Antibody mutations against a metal-dependent transcriptional regulator from Alicyclobacillus

Target: MPFSPTQEDYLEAIWDLTMRHGYVRVKDVATTLEINSSAVSKMIEKLHKDGIVERRRYMGFRMTPDGYQRGQKLHERRTVIKAFLERMELDSSDTVHQTVEGVEHYVSDEVLNNMRHFLDFIQLHPQWWEQYRNWRKFDNVQNEDVQNDESFNP

Starting antibody Fv, with heavy (HC) and light (LC) chains each numbered sequentially: VH: QVQLQQSGAELARPGASVKLSCKASGYTFTSYNMNWVKQRTGQGLEWIGEIIISSGKLYYNEKFKGKATLTADKSSSTAYMQLSSLTSEDSAVYFCTRISYNEEDDTFKLDYWGQGTLVTVSA VL: QAVVTQESALTTSPGETVTLTCRSSTGAVTDGNNANWVQEKPDHLFTGLIGGTSKRVPGVPARFSGSLIGDKAALTITGAQTEDEAIYFCALLFEDVIVFGGGTKLTVL

Backbone model:
Amino acid sequence: MPFSPTQEDYLEAIWDLTMRHGYVRVKDVATTLEINSSAVSKMIEKLHKDGIVERRRYMGFRMTPDGYQRGQKLHERRTVIKAFLERMELDSSDTVHQTVEGVEHYVSDEVLNNMRHFLDFIQLHPQWWEQYRNWRKFDNVQNEDVQNDESFNP
Amino acid sequence: QVQLQQSGAELARPGASVKLSCKASGYTFTSYNMNWVKQRTGQGLEWIGEIIISSGKLYYNEKFKGKATLTADKSSSTAYMQLSSLTSEDSAVYFCTRISYNEEDDTFKLDYWGQGTLVTVSA
Amino acid sequence: QAVVTQESALTTSPGETVTLTCRSSTGAVTDGNNANWVQEKPDHLFTGLIGGTSKRVPGVPARFSGSLIGDKAALTITGAQTEDEAIYFCALLFEDVIVFGGGTKLTVL
């Protein structure tokens, strides 16, 4: 069953906190997502009913095996998207972060797989990658000429 | 004023059972959890177990499974601990203590304690 | 099997700051261990002081504070008073079990 973008944000935060601390508290999720604790508690109840997390007596909550597997998949998706965007040599790491946050929920398995294949290709073909980078560094006059069929223009 | 009033001292023979009580007052009994702790002379404290008053759910230290049985009576705001098959190792002072829990940050406090009940097991 | 270790005894003077520590045999103490501090005075007068590492029980004087210092839970008494002479127990949560330390006898001279 697919998660909403909001649920995916929760799952990613919970997964990251689980990897760092081994347990997750409502307060920590609220701080990470910059939202109030009552909203977090409501979502945690929903994720609990869906078998993604479970409550622990006095120790917050933790991911179930299914929740952990789904969170790991979302983390791997984010990693691929980030690596792809880093190859674009954007102005700052903030630009990469903001872009990942904005698009990650809408990247299908097909798109992600093609991003991964592209990254593999340029790793195996460094001469092609350097030719592309040099082409990209030209003044955009050549690539922005009328009838340019390059896909890099906004 | 929160108070936990425990029953009086018990003198028992080996093999007998005793039932200790802890009467709560000054707060809503079902909103807190009750714990029991053992203190032997010259020894530290041992946690025996917890009863979640609202649900009746029980948690035991493995060492005390089969030895201690925790119950509660909501109508009298009283928690109970029965100790069975008594031996000299069970001679100790037993305390009830309340846990207050904050689910937002998952913290708890052992905030109020009873006065203790001395159990003496002698042949 | 978890063991919780405390100093057996400490001595301080009125007005001094003293720190009691609480170590776990399983590793560093974290907020997940929900450290509690409890005071025992004669005759078996137990008072909860701190829970959740640093959360003071209502009515407990502000000179008592809880924290994590290095790998341990700590109880700090800032400006110790003669009535603070007592035995102090820490308790740590490990999964479903609460484990007490051996207690620290604090003497205030």

Every structure and binding effect here is a model's prediction, and none has been measured.

Problem: How does HC Asp106Thr, in CDR-H3, compare with the starting design?

Solution: Predicted affinity increases, and the mutation is kept. Threonine gives up aspartate's hydrogen bond to the target's Gly60 backbone, but still lies against Arg25 and Gly60 and adds Met59. Its methyl group may suit this partly nonpolar spot.

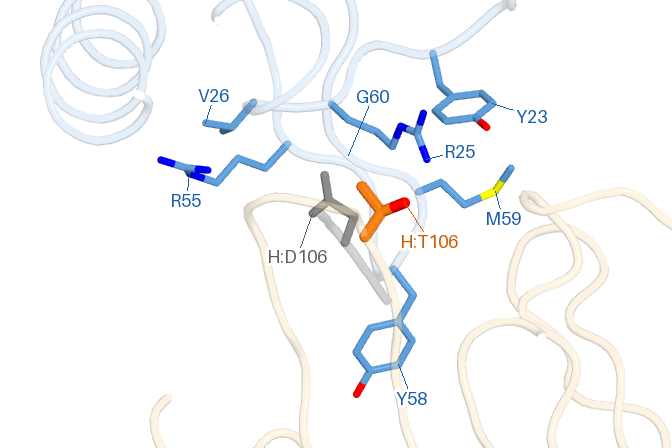
HC Asp106Thr, old side chain gray and new orange, with target Arg25, Met59 and Gly60 in blue. In every panel, a dashed line is a polar contact in that particular model; a bond that most other predictions lack is treated as absent in the text.

Problem: What follows from HC Asn33Ser (CDR-H1) with HC Tyr101Val (CDR-H3)?

Solution: This mutant is far less likely to bind, by the model, which cannot place it reliably. Asn33 hydrogen-bonds to target Tyr58 and Tyr101 rests against it. Shorter side chains may leave that tyrosine unsupported, though neither mutation is tested alone.

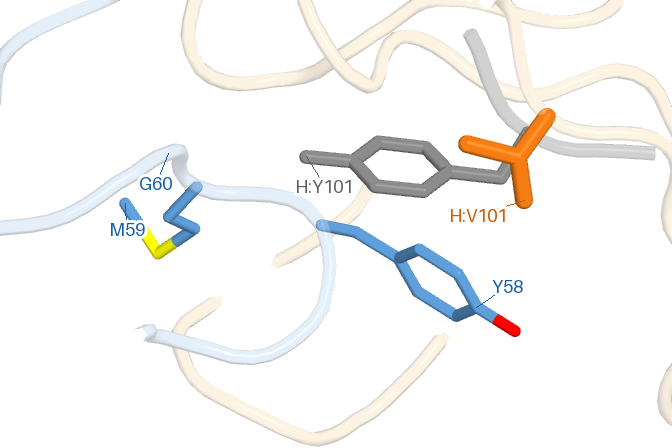
HC Tyr101Val, overlaid on the earlier pose, near target Tyr58.

Problem: What does LC Gly32Arg do in CDR-L1?

Solution: It gives a better predicted binder and is carried forward. Glycine only grazes target Tyr23 and Met59, whereas arginine hydrogen-bonds to both backbones and lies against Arg25. LC Asp96 also gains a salt bridge to target Arg56. These gains apparently outweigh the like charge of Arg25 and the loss of LC Asn34's bond to target Tyr58.

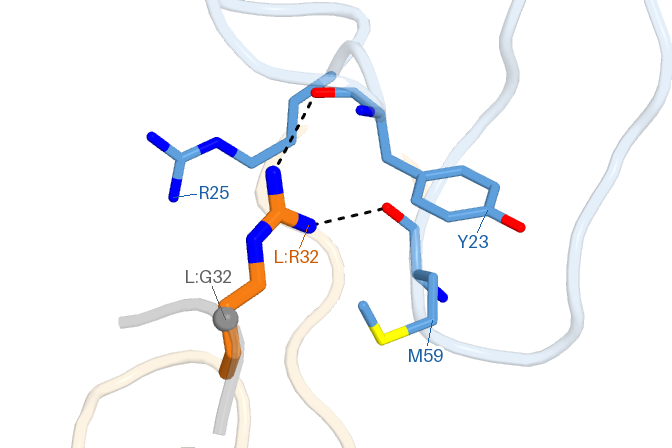
LC Gly32Arg with target Tyr23, Arg25 and Met59.

Problem: How does HC Ile52Phe, in CDR-H2, fare?

Solution: Predicted affinity is essentially unchanged, so isoleucine stays. The ring packs against target Arg57 and Tyr58, which isoleucine hardly reaches, but the extra contact brings no evident benefit.

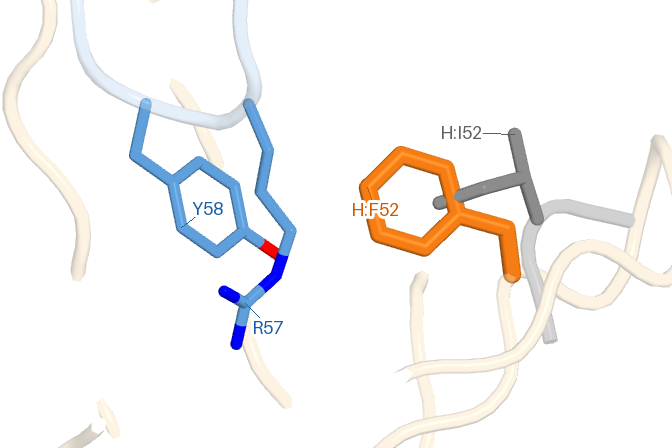
HC Ile52Phe with target Arg57 and Tyr58.

Problem: What happens with LC Arg32Leu?

Solution: Predicted affinity decreases relative to the best design so far. Leucine touches target Tyr23 and Met59, but its side chain cannot hydrogen-bond to their backbones, and LC Asp96 loses its bridge to target Arg56. Arginine's advantage therefore seems to involve polar bonding as well as bulk.

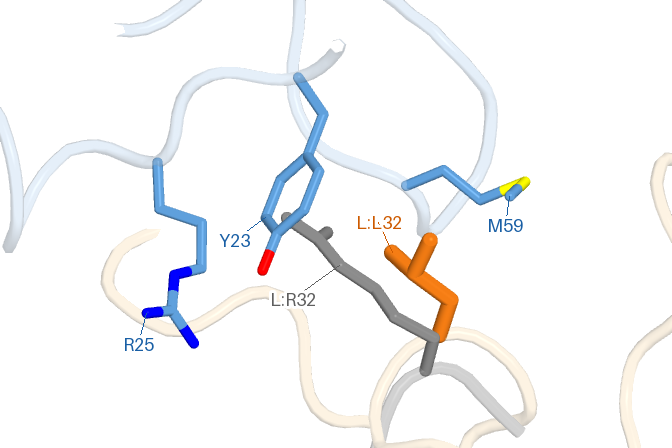
LC Arg32Leu with target Tyr23, Arg25 and Met59.

Problem: What is the effect of HC Glu103Asp in CDR-H3?

Solution: The mutant is a poorer predicted binder. Glutamate contacts target Val26 and forms a salt bridge with Arg55, while the shorter aspartate here meets Phe61 instead. The bonds from LC Arg32 to target Tyr23 and from LC Asp96 to target Arg56 also disappear, so the cost may be spread across the interface.

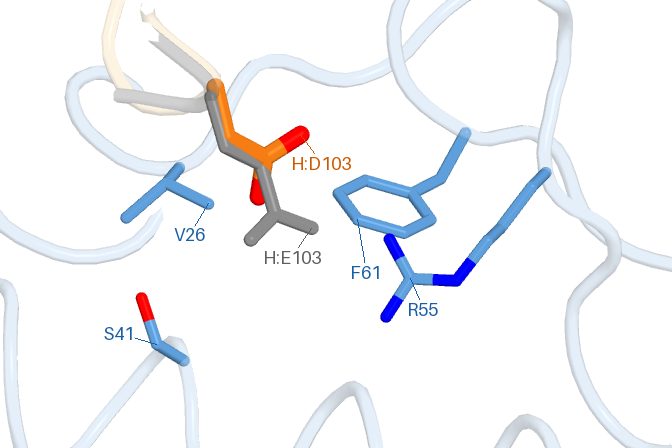
HC Glu103Asp with target Val26, Arg55 and Phe61.

Problem: How does LC Asp96Phe, in CDR-L3, affect binding?

Solution: By the model, binding becomes less likely. The backbone hydrogen bond to target Arg57 survives, but aspartate's salt bridges to Arg56 and Arg57 are gone. An uncharged ring probably serves these positive residues less well.

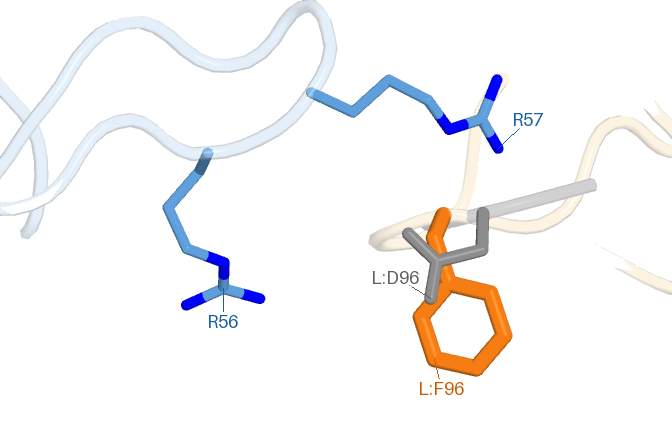
LC Asp96Phe with target Arg56 and Arg57.

Problem: What about HC Ile52Val together with LC Asp96Trp?

Solution: Predicted affinity decreases. Valine loses isoleucine's marginal contact. Tryptophan leans on target Arg56 and keeps the backbone bond to Arg57, but forms no salt bridge. The missing charge is a plausible cause, although the two effects cannot be separated.

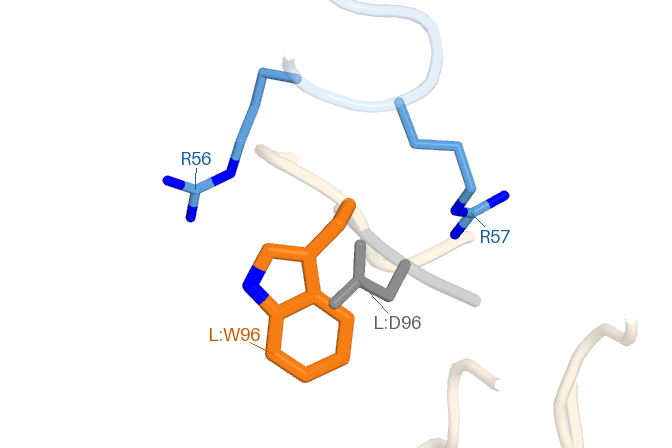
LC Asp96Trp with target Arg56 and Arg57.

Problem: What does LC Glu95Asp do in CDR-L3?

Solution: The mutant is about as likely to bind, by the model, and glutamate stays. Its salt bridge to target Arg56 dwindles to a faint contact with aspartate. The bridge may be dispensable because LC Asp96 also pairs with that arginine.

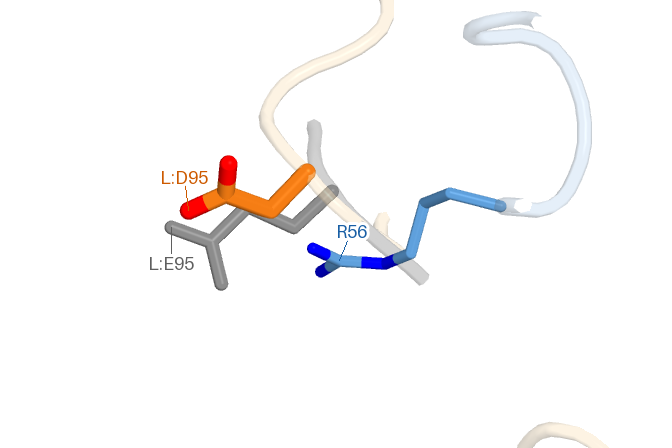
LC Glu95Asp with target Arg56.

Problem: How does HC Asn33Trp fare alongside HC Glu50Phe in CDR-H2?

Solution: Predicted affinity decreases sharply. Both rings touch target Tyr58, but the original hydrogen bonds to it vanish, as does Glu50's salt bridge to target Arg57. HC Ile99, Tyr101 and Phe108 also lose hold of Tyr58. Together, the bulky replacements seem to disrupt its pocket.

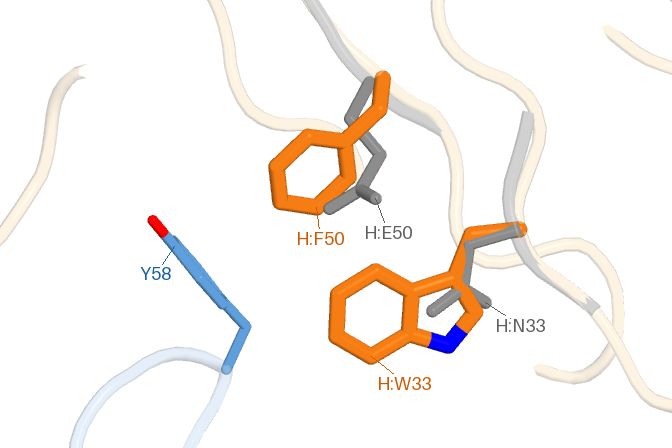
HC Asn33Trp and Glu50Phe near target Tyr58, with the old binder overlaid on the new pose.

Problem: What results from HC Glu103Asp combined with LC Leu93Phe in CDR-L3?

Solution: This is a better predicted binder, and both mutations are kept. Phenylalanine packs against target Tyr58 and Met59, where leucine only brushed Tyr58. This time aspartate preserves the salt bridge to target Arg55. Since Glu103Asp alone is unfavorable, the ring probably supplies the gain, though it is never tested by itself.

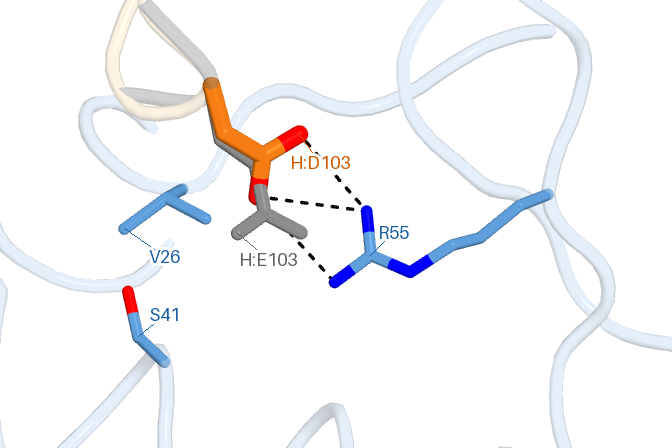
HC Glu103Asp with target Val26 and Arg55.

Problem: How does LC Asp96Glu compare with the best design so far?

Solution: Predicted affinity holds about level, and aspartate stays. Either acid makes the salt bridge to target Arg56 and the backbone bond to Arg57, suggesting that charge matters more here than length.

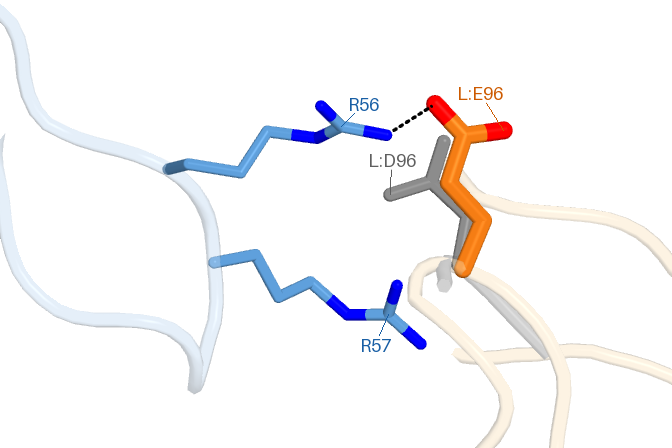
LC Asp96Glu with target Arg56 and Arg57.

Problem: What happens when HC Thr106Gly accompanies LC Glu95Asp?

Solution: The pair makes a poorer predicted binder. Threonine, which now hydrogen-bonds to target Arg25 and packs against it and Met59, gives way to a glycine that scarcely makes contact. LC Arg32 also loses its bond to target Met59. Either acid at LC 95 touches only lightly, and that swap was neutral earlier, so glycine is the likelier cause.

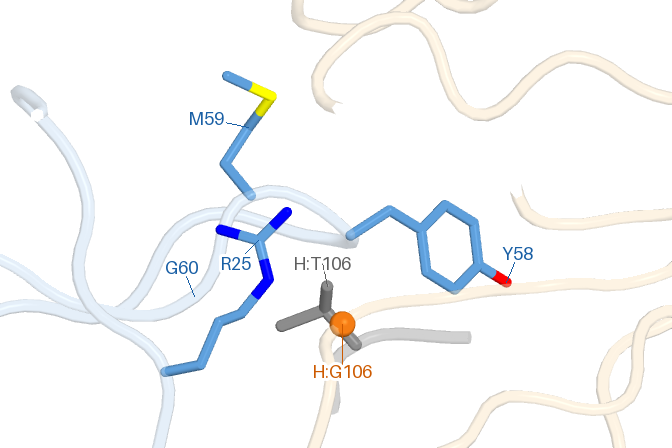
HC Thr106Gly with target Arg25 and Met59.

Problem: What does HC Thr106Lys do?

Solution: The mutant is much less likely to bind, by the model, and no dependable pose emerges. Where threonine fits against target Arg25 and Met59, a long, positive lysine may crowd the site and repel the arginine.

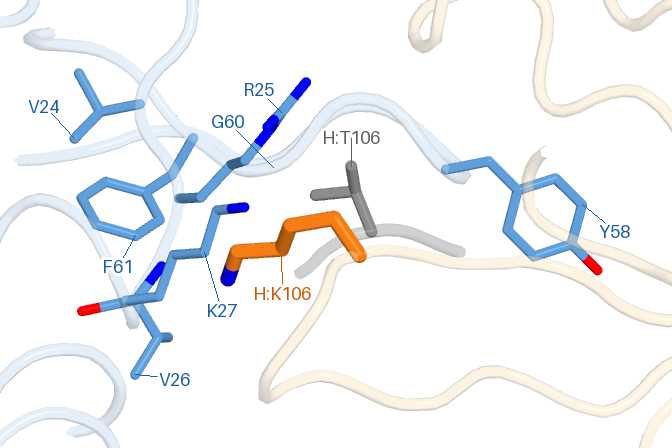
HC Thr106Lys, overlaid on the earlier pose, near target Arg25 and Lys27.

Problem: How does HC Tyr59Trp, in CDR-H2, fare?

Solution: It is an equally good predicted binder, or nearly so, and tyrosine stays. Both rings lie against target Arg57, so the smaller one appears sufficient.

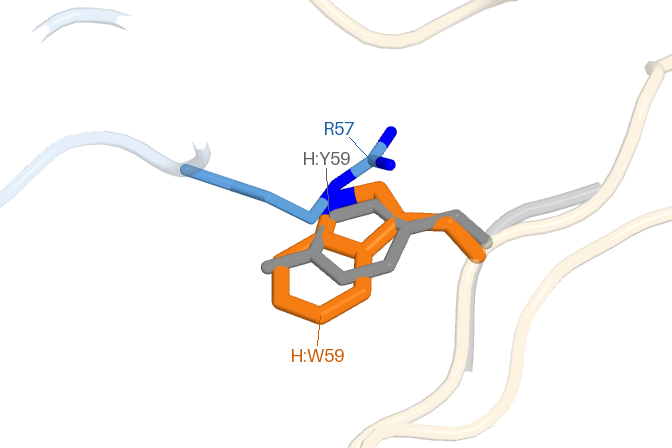
HC Tyr59Trp with target Arg57.

Problem: What is the effect of HC Phe108Val in CDR-H3?

Solution: Predicted affinity decreases. Valine still touches target Tyr58, but HC Thr106, LC Arg32 and LC Phe93 all lose interactions with target Met59. The larger ring may help keep the surrounding loops seated.

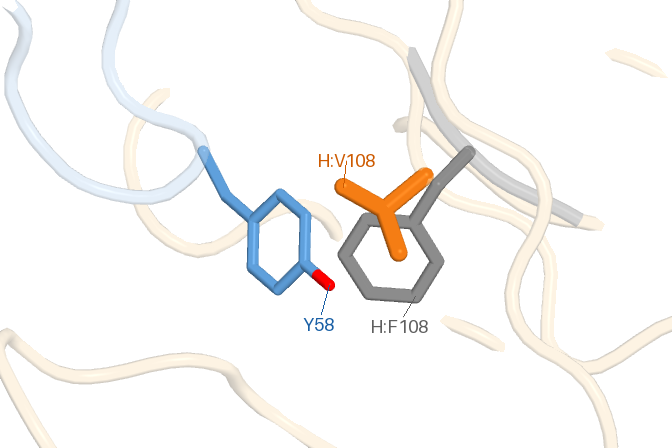
HC Phe108Val with target Tyr58.

The best design overall carries HC Glu103Asp, HC Asp106Thr, LC Gly32Arg and LC Leu93Phe. It is a far better predicted binder than the starting design, with a confidently modelled interface.

Final sequence: VH: QVQLQQSGAELARPGASVKLSCKASGYTFTSYNMNWVKQRTGQGLEWIGEIIISSGKLYYNEKFKGKATLTADKSSSTAYMQLSSLTSEDSAVYFCTRISYNDEDTTFKLDYWGQGTLVTVSA VL: QAVVTQESALTTSPGETVTLTCRSSTGAVTDRNNANWVQEKPDHLFTGLIGGTSKRVPGVPARFSGSLIGDKAALTITGAQTEDEAIYFCALFFEDVIVFGGGTKLTVL

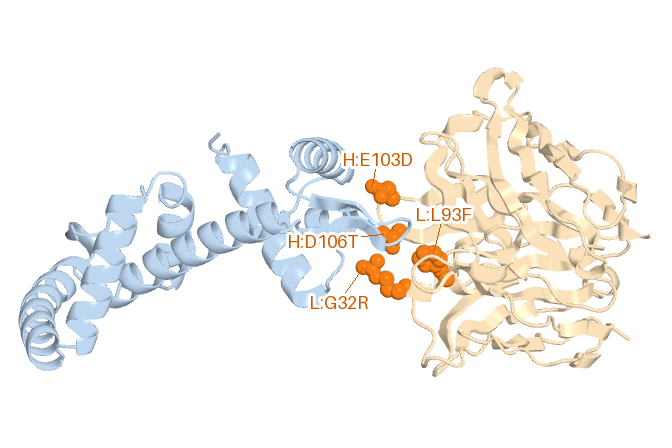
The final complex, target pale blue and antibody pale orange, with changed side chains as orange spheres.

The predictions favor enclosing target Tyr58 with hydrogen-bonding partners at HC Asn33 and Glu50, and with nonpolar packing from HC Ile99, Tyr101 and Phe108 and LC Phe93. They favor acids facing the target's arginines: HC 103 for Arg55, LC 96 for Arg56 and HC 50 for Arg57. Around target Tyr23, Arg25 and Met59, they prefer a compact, polar threonine at HC 106 and a long hydrogen-bond donor, arginine, at LC 32.

Larger rings at HC 52 and HC 59 offer no predicted gain. The predictions argue against lysine and probably glycine at HC 106, leucine at LC 32, aromatics at LC 96, shrinking the residues around target Tyr58, and replacing both of its polar partners with rings.